The target was a DUF1883 domain-containing protein from Propionispira, and the sequence shown may be one domain of it.

Target sequence: MNFIKYDLGPVAGGNKVRVTLDIQANVMLMDRMNFSLYNDSLAFKYFGGYYKNSPVTIDVPDTDHWYVIIDLGGAAGPVKTTCSVIS

Starting nanobody, numbered sequentially along the chain: QVQLQESGGGLVQAGGSLRLSCAASGSDIDEYDMGWYRQAPGKEREFVAGITPFGRSFYADSVKGRFTISRDNDTVYLQMNSLKPEDTAVYYCAAVREFRGVDEDGWDYWGQGTQVTVSS

Computed backbone of the complex, before any changes:
Amino acid sequence: MNFIKYDLGPVAGGNKVRVTLDIQANVMLMDRMNFSLYNDSLAFKYFGGYYKNSPVTIDVPDTDHWYVIIDLGGAAGPVKTTCSVIS
Amino acid sequence: QVQLQESGGGLVQAGGSLRLSCAASGSDIDEYDMGWYRQAPGKEREFVAGITPFGRSFYADSVKGRFTISRDNDTVYLQMNSLKPEDTAVYYCAAVREFRGVDEDGWDYWGQGTQVTVSS
């Protein structure tokens, strides 16, 4: 699996996640259970999608332990990303 | 607007294989999450398989190891191997721009369905 992972820890619902990218990516916000399902290639839930522009903002729907996964589609070389929680 | 059209359904004996296709049209279809659902008579529509814009596949537990989802430009495929009578259903293709899980209401566009019948 080729992806960048940000472990955000506990994040309250109502906050937002801001991601910056220098190339297009599939940006996925998921909780701990769904990250496990994602790793097992089972049915899972994520918030986000395919993005060509930066920054990306995704609403955090519930208070939980959250991850952001950034799939670059196998792009090689150094890629700069950032990920932060904002309110 | 996205339009989806399924094909490849039919009658097959248990243990056999079928390959379903979903032709998708619309701007930027390669940026969508795509999926397959099925509905047997008297049952609710259920998730079968999904694929992310960059080709990450994910499956219902009941089909993992037997079915393979793939995508190529504007077409999504479902290769179904080792078919069982329990796989008999109408199969639907679905698409969404901002994925929110595998619940039926998480998809914005649907095809009209293709019938798969697996005889014992």
């Amino acid at each position: 699996m080729n992806f960048i992972k940000y472990d955000l820890g506990p994040v309250a619902g109502g906050n937002k996640v801001r991601v910056t990218l220098d190339i297009q990516a599939n940006v996925m916000l998921m909780d701990r259970m769904n990250f496990s399902l994602y790793n097992d290639s089972l049915a899972f839930k994520y918030f986000g999608g395919y993005y060509k522009n930066s920054p990306v903002t995704i609403d955090v729907p519930d208070t939980d332990h959250w991850y952001v996964i950034i799939d670059l589609g196998g792009a090689a070389g150094p890629v700069k990303t950032t990920c932060s929680v904002i309110s | 607007q996205v339009q989806l059209q399924e094909s490849g359904g039919g009658l097959v004996q248990a243990g056999g294989s079928l390959r379903l296709s979903c032709a998708a049209s619309g701007s930027d279809i390669d940026e969508y999450d795509m999926g397959w659902y099925r509905q047997a008579p008297g049952k609710e529509r259920e998730f079968v398989a999904g694929i992310t814009p960059f080709g990450r596949s994910f499956y219902a537990d009941s089909v993992k190891g037997r079915f393979t989802i793939s995508r190529d430009n504007d077409t999504v495929y479902l290769q179904m191997n080792s078919l069982k009578p329990e796989d008999t259903a109408v199969y639907y293709c679905a698409a969404v721009r901002e994925f929110r899980g595998v619940d039926e209401d998480g998809w914005d566009y649907w095809g009209q369905g293709t019938q798969v019948t697996v005889s014992s």

Every structure and every effect on binding described here was computed, not measured in a laboratory.

The first mutant carried two replacements in the starting design, which served as the first template: glutamate 31 to tyrosine in CDR1 and phenylalanine 58 to tyrosine in CDR2. Together they were predicted to diminish binding, so the template was kept. Glu31 had packed against the target's Tyr50 and Lys52 and formed a salt bridge with Lys52; Tyr31 kept the packing but not the salt bridge. Phe58 had rested on the target's Ser41 and Phe44, whereas Tyr58 touched only Phe44. The lost charge pairing with Lys52 may have contributed, though the two replacements were not separated.

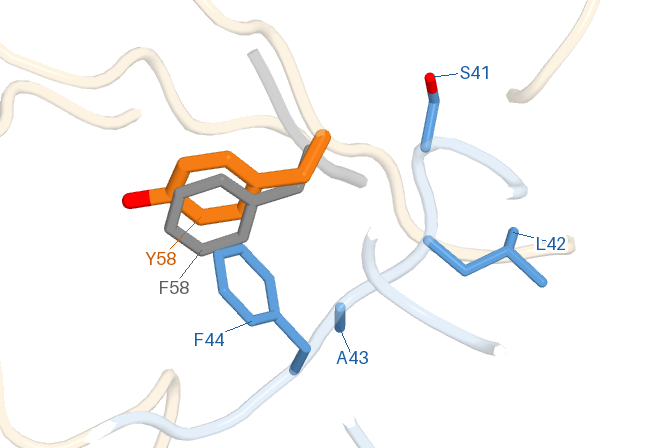
Phenylalanine 58 to tyrosine, with the old side chain in gray, the new one in orange and target residues Ser41, Leu42, Ala43 and Phe44 in blue. Dashes in these pictures mark polar contacts in a single prediction; a bond that most other predictions lack is treated as absent in the text.

The second mutant combined glutamate 31 to tyrosine and phenylalanine 58 to tyrosine with arginine 56 to histidine, also in CDR2. Binding was predicted to stay about the same, and the template did not change. Arg56 had packed on the target's Met1 and Tyr38 and hydrogen-bonded to both the backbone and side chain of Tyr38. His56 kept the backbone hydrogen bond and the packing on Tyr38, gave up Met1 and gained Phe44. Tyr31 now hydrogen-bonded to Lys52. Since histidine 56 was the only difference from the previous mutant, it appeared to help in that setting, possibly because its aromatic ring suits Phe44.

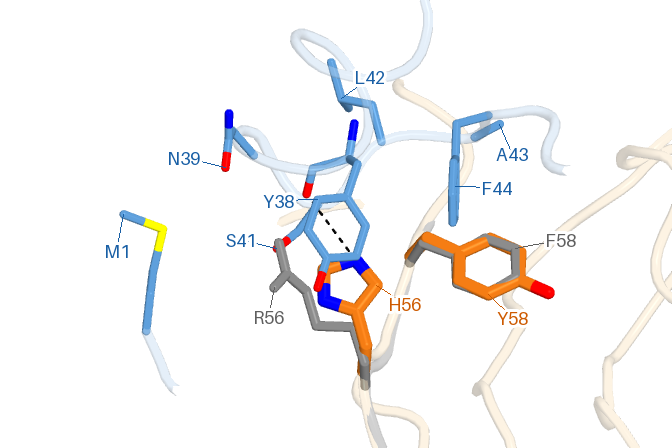
Arginine 56 to histidine and phenylalanine 58 to tyrosine, beside target residues Met1, Tyr38, Asn39, Ser41, Leu42, Ala43 and Phe44.

Next came arginine 56 to leucine, together with phenylalanine 99 to tyrosine and valine 102 to leucine in CDR3. This mutant was expected to hurt binding badly, and the template stood. In the template, Phe99 packed on the target's Lys45 and Tyr46 and shared a backbone hydrogen bond with Gly48, while Val102 packed on Ala43. The mutant's own contacts could not be modelled reliably. Leucine has no polar group with which to replace the hydrogen bonds of Arg56 to Tyr38, which may be part of the reason.

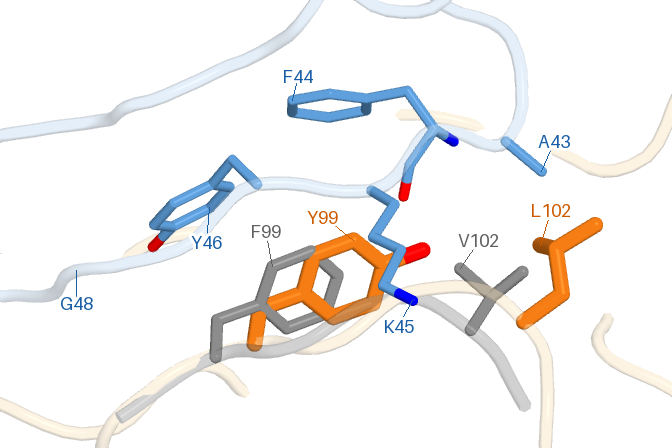
Phenylalanine 99 to tyrosine and valine 102 to leucine, laid onto the earlier design's pose near target residues Ala43, Phe44, Lys45, Tyr46 and Gly48.

Another mutant paired aspartate 28 to tyrosine in CDR1 with arginine 97 to valine in CDR3. It was predicted to diminish binding greatly and was set aside. Asp28 had only grazed the target's Lys52, but the side chain of Arg97 had hydrogen-bonded to the backbone of Tyr50. Valine cannot form that bond, a plausible cost, yet no dependable arrangement was obtained from which to divide the blame.

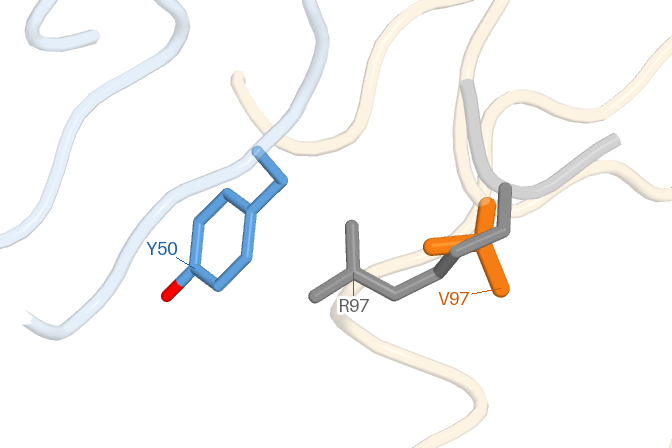
Arginine 97 to valine, with target residue Tyr50.

Two neighboring CDR2 positions were then changed: proline 53 to serine and phenylalanine 54 to leucine. The pair was expected to hurt binding severely, leaving the template in place. Pro53 had packed on the target's Tyr50. Phe54 had covered far more, touching Ala25, Asn26, Tyr50, Asp71, Leu72 and Gly73. With no trustworthy placement of the mutant, its contacts do not explain which replacement mattered.

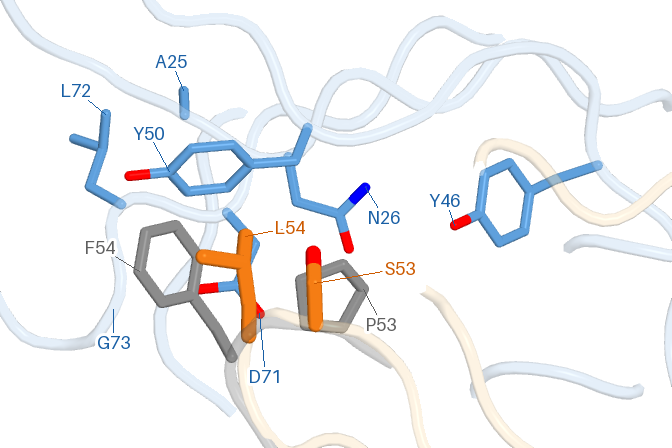
Proline 53 to serine and phenylalanine 54 to leucine, laid onto the earlier design's pose near target residues Ala25, Asn26, Tyr46, Tyr50, Asp71, Leu72 and Gly73.

Threonine 52 to glutamate in CDR2 was joined with phenylalanine 99 to lysine in CDR3. This mutant, too, was predicted to diminish binding by a wide margin, and neither replacement was kept. Thr52 had sat at the edge of the target's Asn26 and Tyr46, while Phe99 had packed on Lys45 and Tyr46. The mutant's pose was too uncertain to read. A likely problem is that Lys99 would bring a second positive charge toward the target's Lys45 and give up an aromatic surface.

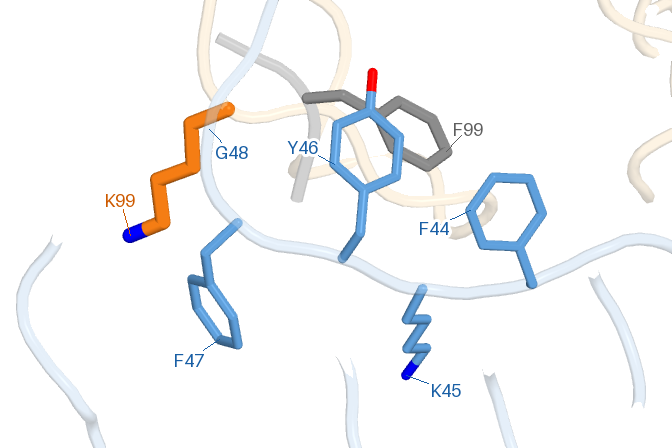
Phenylalanine 99 to lysine, with target residues Phe44, Lys45, Tyr46, Phe47 and Gly48.

The following mutant carried arginine 56 to histidine and phenylalanine 58 to tyrosine, with Glu31 left alone. It was predicted to boost binding, so His56 and Tyr58 entered the template. His56 kept its hydrogen bond to the backbone of the target's Tyr38 and packed on Tyr38 and Phe44; Tyr58 also packed on Phe44. Contacts to Met1 and Ser41 were lost. The gathering of two aromatic side chains at Phe44 may explain the gain. Adding tyrosine 31 to this same pair had earlier given no net change, which suggests that glutamate was the better residue at position 31 in this setting.

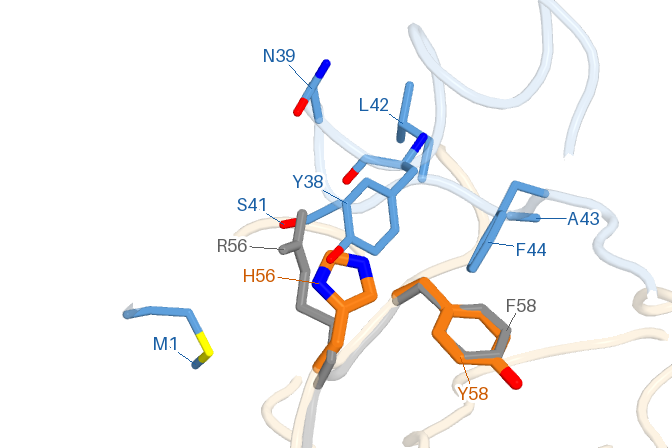
Arginine 56 to histidine and phenylalanine 58 to tyrosine, with target residues Met1, Tyr38, Asn39, Ser41, Leu42, Ala43 and Phe44.

On the new template, glutamate 31 to tyrosine was tried with proline 53 to serine. The mutant was expected to hurt binding, and the template was retained. Tyr31 packed on the target's Tyr50 and Lys52 and hydrogen-bonded to Lys52, in place of the salt bridge made by Glu31. Ser53 hydrogen-bonded to Asn26 and still touched Tyr50. Elsewhere, Asp33 no longer packed on Tyr46, and Arg97 lost its bond to the backbone of Tyr50. New polar contacts evidently did not make up for these losses, although the separate effects are unknown.

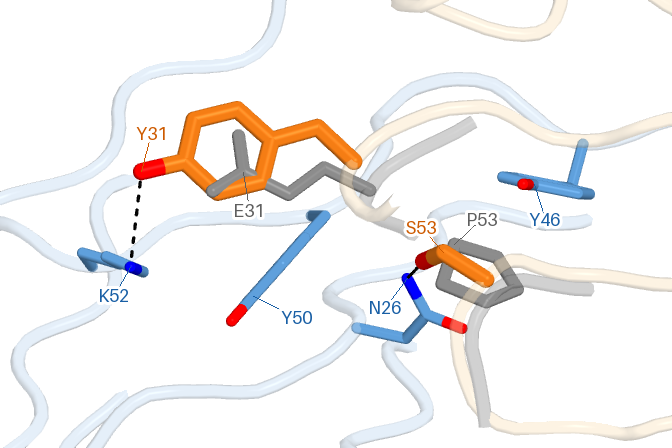
Glutamate 31 to tyrosine and proline 53 to serine, beside target residues Asn26, Tyr46, Tyr50 and Lys52.

Aspartate 33 to tyrosine in CDR1 and tyrosine 58 to threonine in CDR2 came next. Together they were predicted to diminish binding greatly; the template kept Asp33 and Tyr58. Asp33 had hydrogen-bonded to the target's Tyr46 and packed against it, and Tyr58 had packed on Phe44. No reliable contacts were available for the mutant. Threonine lacks the aromatic surface that Tyr58 offered Phe44, which may account for some of the loss.

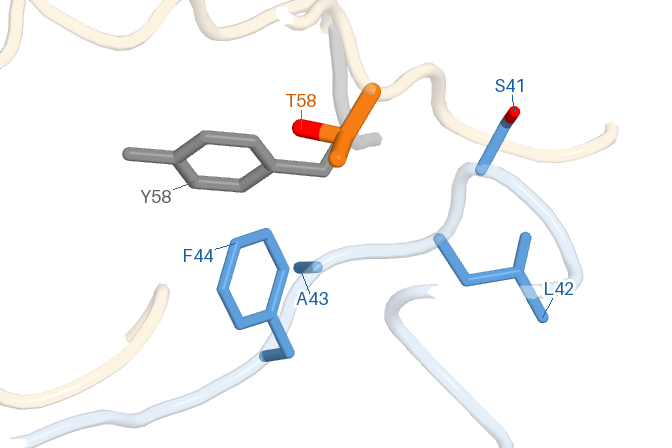
Tyrosine 58 to threonine, with target residues Ser41, Leu42, Ala43 and Phe44.

A further mutant had serine 57 to alanine in CDR2 and arginine 100 to phenylalanine in CDR3. Binding was expected to be essentially unchanged, and neither replacement was carried forward. Residue 57 only skimmed the target's Ser41 before and after. At position 100, marginal contact with Lys45 and Tyr46 gave way to a backbone-to-backbone hydrogen bond with Tyr46. Against that, Arg97 lost its bond to the backbone of Tyr50 and Phe99 its packing on Lys45. These gains and losses may have offset one another.

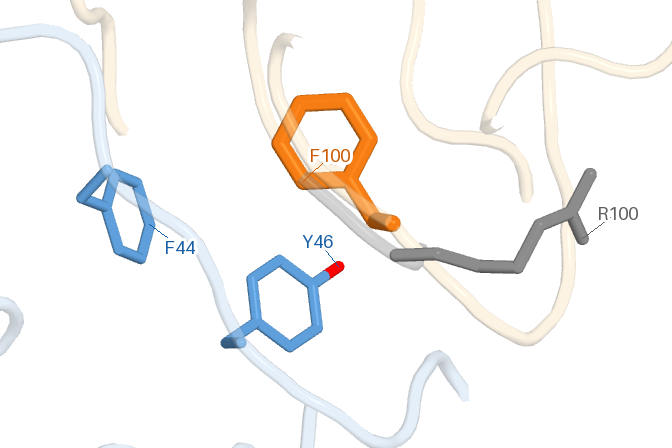
Arginine 100 to phenylalanine, with target residues Phe44 and Tyr46.

Three replacements followed together: phenylalanine 54 to tryptophan in CDR2, and arginine 100 to histidine and glycine 101 to histidine in CDR3. The mutant was predicted to diminish binding, and the template remained. Trp54 still packed on the target's Asn26, Tyr50, Asp71 and Gly73 but lost Ala25 and Leu72, so its larger ring system may have suited this patch less well. His100 gained a backbone-to-backbone hydrogen bond with Tyr46, and His101 packed on Lys45. The drop cannot be assigned to one position.

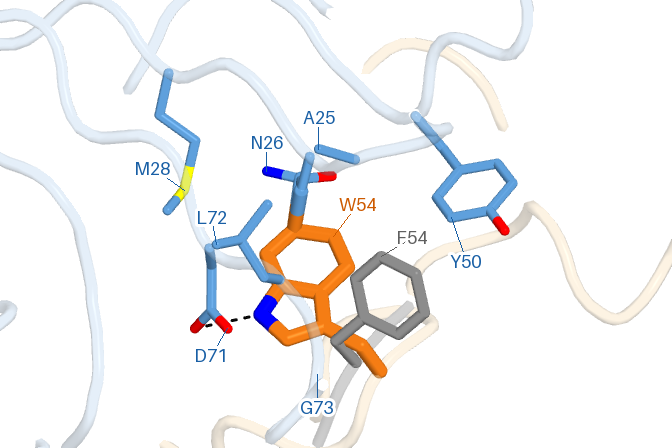
Phenylalanine 54 to tryptophan, with target residues Ala25, Asn26, Met28, Tyr50, Asp71, Leu72 and Gly73.

Another triple mutant carried glutamate 31 to aspartate, phenylalanine 54 to tyrosine and tyrosine 58 to tryptophan. It was expected to hurt binding strongly, and none of the three was kept. The template's Glu31 paired with the target's Lys52, Phe54 covered the patch around Tyr50 and Leu72, and Tyr58 packed on Phe44. Aspartate keeps the negative charge but is shorter. Without a dependable pose, the contacts leave the cause open.

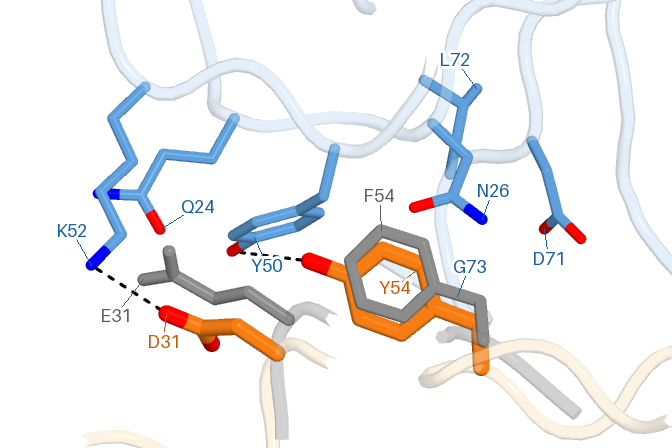
Glutamate 31 to aspartate and phenylalanine 54 to tyrosine, with target residues Gln24, Asn26, Tyr50, Lys52, Asp71, Leu72 and Gly73.

Phenylalanine 54 to tyrosine was then paired with phenylalanine 99 to tyrosine. Predicted binding barely moved, and the template kept both phenylalanines. Tyr54 held every target contact of Phe54 except Asn26. Tyr99 still packed on the target's Lys45 and Tyr46, exchanging the backbone bond with Gly48 for a side-chain hydrogen bond to the backbone of Phe44. Retained aromatic character probably explains the tolerance. It also makes tyrosine 54 a less likely sole cause of the preceding mutant's large loss.

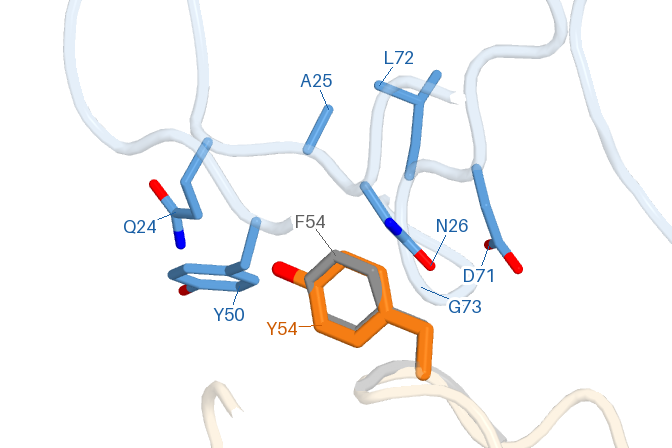
Phenylalanine 54 to tyrosine, with target residues Gln24, Ala25, Asn26, Tyr50, Asp71, Leu72 and Gly73.

Serine 57 to threonine was combined with tyrosine 59 to glutamate, both in CDR2. The mutant was predicted to diminish binding, so the template was unchanged. Residue 59 kept its backbone-to-backbone hydrogen bonds with the target's Ser41 and Ala43, residue 57 still only brushed Ser41, and Tyr58 even gained packing on Ala43. These contacts do not explain the loss.

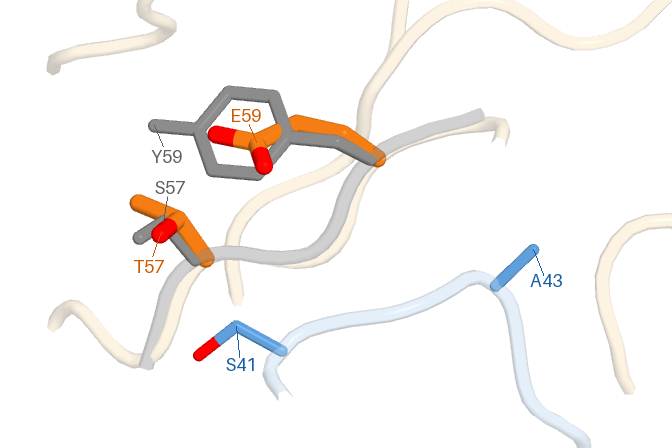
Tyrosine 59 to glutamate and serine 57 to threonine, with target residues Ser41 and Ala43.

Phenylalanine 54 to tyrosine returned, this time with phenylalanine 99 to leucine. The pair was expected to hurt binding, and it was not adopted. Tyr54 made the same contacts as before, but Leu99 packed only on the target's Tyr46, losing Lys45 while keeping the backbone bond with Gly48. Because tyrosine 99 had been tolerated beside the same Tyr54, leucine looked like the poorer choice at 99, perhaps for want of an aromatic ring.

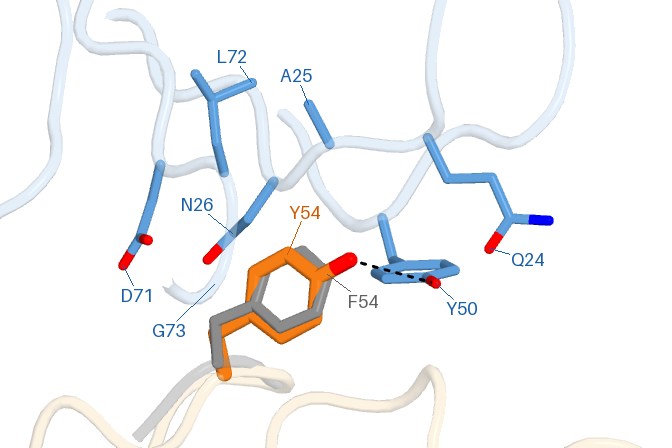
Phenylalanine 54 to tyrosine, with target residues Gln24, Ala25, Asn26, Tyr50, Asp71, Leu72 and Gly73.

The next mutant brought together glutamate 31 to tyrosine, proline 53 to serine and phenylalanine 54 to leucine. It was predicted to boost binding, and all three replacements joined the template. Tyr31 packed on the target's Tyr50 and Lys52, while the neighboring Asp30 formed a salt bridge with Lys52, perhaps compensating for the charge lost with Glu31. Leu54 kept all of Phe54's contacts except Asp71 and added a hydrogen bond from its backbone to Asn26. Thr52 also bonded to Asn26. The bond of Arg97 to Tyr50 disappeared, evidently a tolerable loss here. Tyrosine 31 and serine 53 without leucine 54 had been unfavorable, so leucine helped in this company; serine 53 and leucine 54 had fared very poorly in the starting design, so the benefit depended on context.

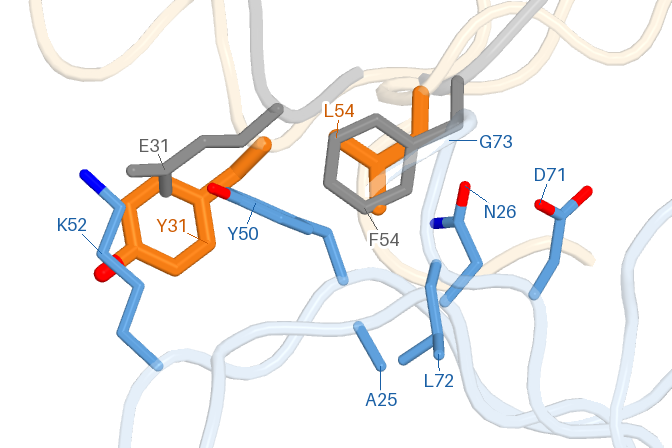
Phenylalanine 54 to leucine and glutamate 31 to tyrosine, with target residues Ala25, Asn26, Tyr50, Lys52, Asp71, Leu72 and Gly73.

Serine 57 to alanine was next combined with glutamate 98 to aspartate in CDR3. Together they were expected to help binding, and both were carried into the template. Ala57 merely grazed the target's Ser41, as Ser57 had. Glu98 had lain at the margin of Gly48, and Asp98 had no lasting contact with the target. Nothing in these contacts accounts for the improvement, and the two replacements were not tested apart.

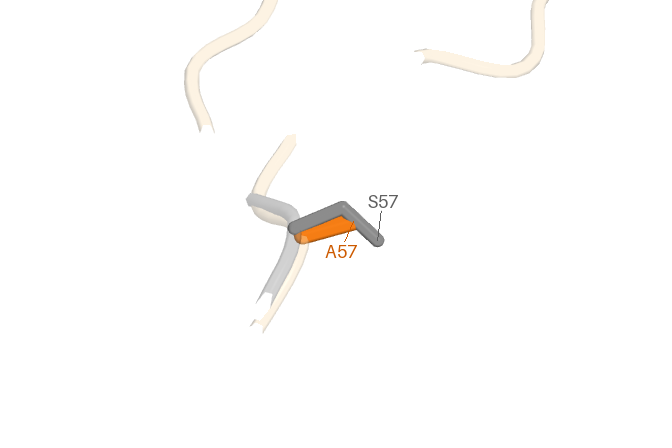
Serine 57 to alanine, with no target residue close enough to be drawn.

This last mutant was the best design overall, with predicted binding far better than that of the starting nanobody. It differed by tyrosine 31, serine 53, leucine 54, histidine 56, alanine 57, tyrosine 58 and aspartate 98.

Final nanobody: QVQLQESGGGLVQAGGSLRLSCAASGSDIDYYDMGWYRQAPGKEREFVAGITSLGHAYYADSVKGRFTISRDNDTVYLQMNSLKPEDTAVYYCAAVRDFRGVDEDGWDYWGQGTQVTVSS

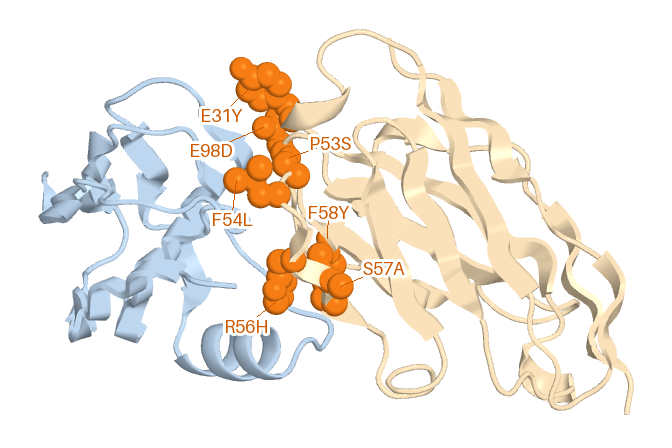
The whole final complex, with the target in pale blue, the binder in pale orange and the side chains that differ from the start as orange spheres.

For this target, the predictions favor a nonpolar side chain at position 54 to cover Ala25, Asn26, Tyr50, Leu72 and Gly73. Leucine did best with tyrosine 31 and serine 53, tyrosine was tolerated, and tryptophan appeared only in a weaker combination. At 56, they favor histidine, which reaches the backbone of Tyr38 and packs on Phe44; at 58, tyrosine, also against Phe44. An aromatic residue at 99 suits Lys45 and Tyr46, with leucine apparently poorer and lysine part of a severe loss. Negative charge near Lys52 looks useful, whether from Glu31 or from Asp30 beside Tyr31. Asp33, which bonds to Tyr46, and Val102, which packs on Ala43, are best kept, although each was changed only in company. The predictions also advise against glutamate at 59 and threonine at 58, with the same caution about combined replacements. Finally, they favor judging positions 31, 53 and 54 together, since their effects changed with their surroundings.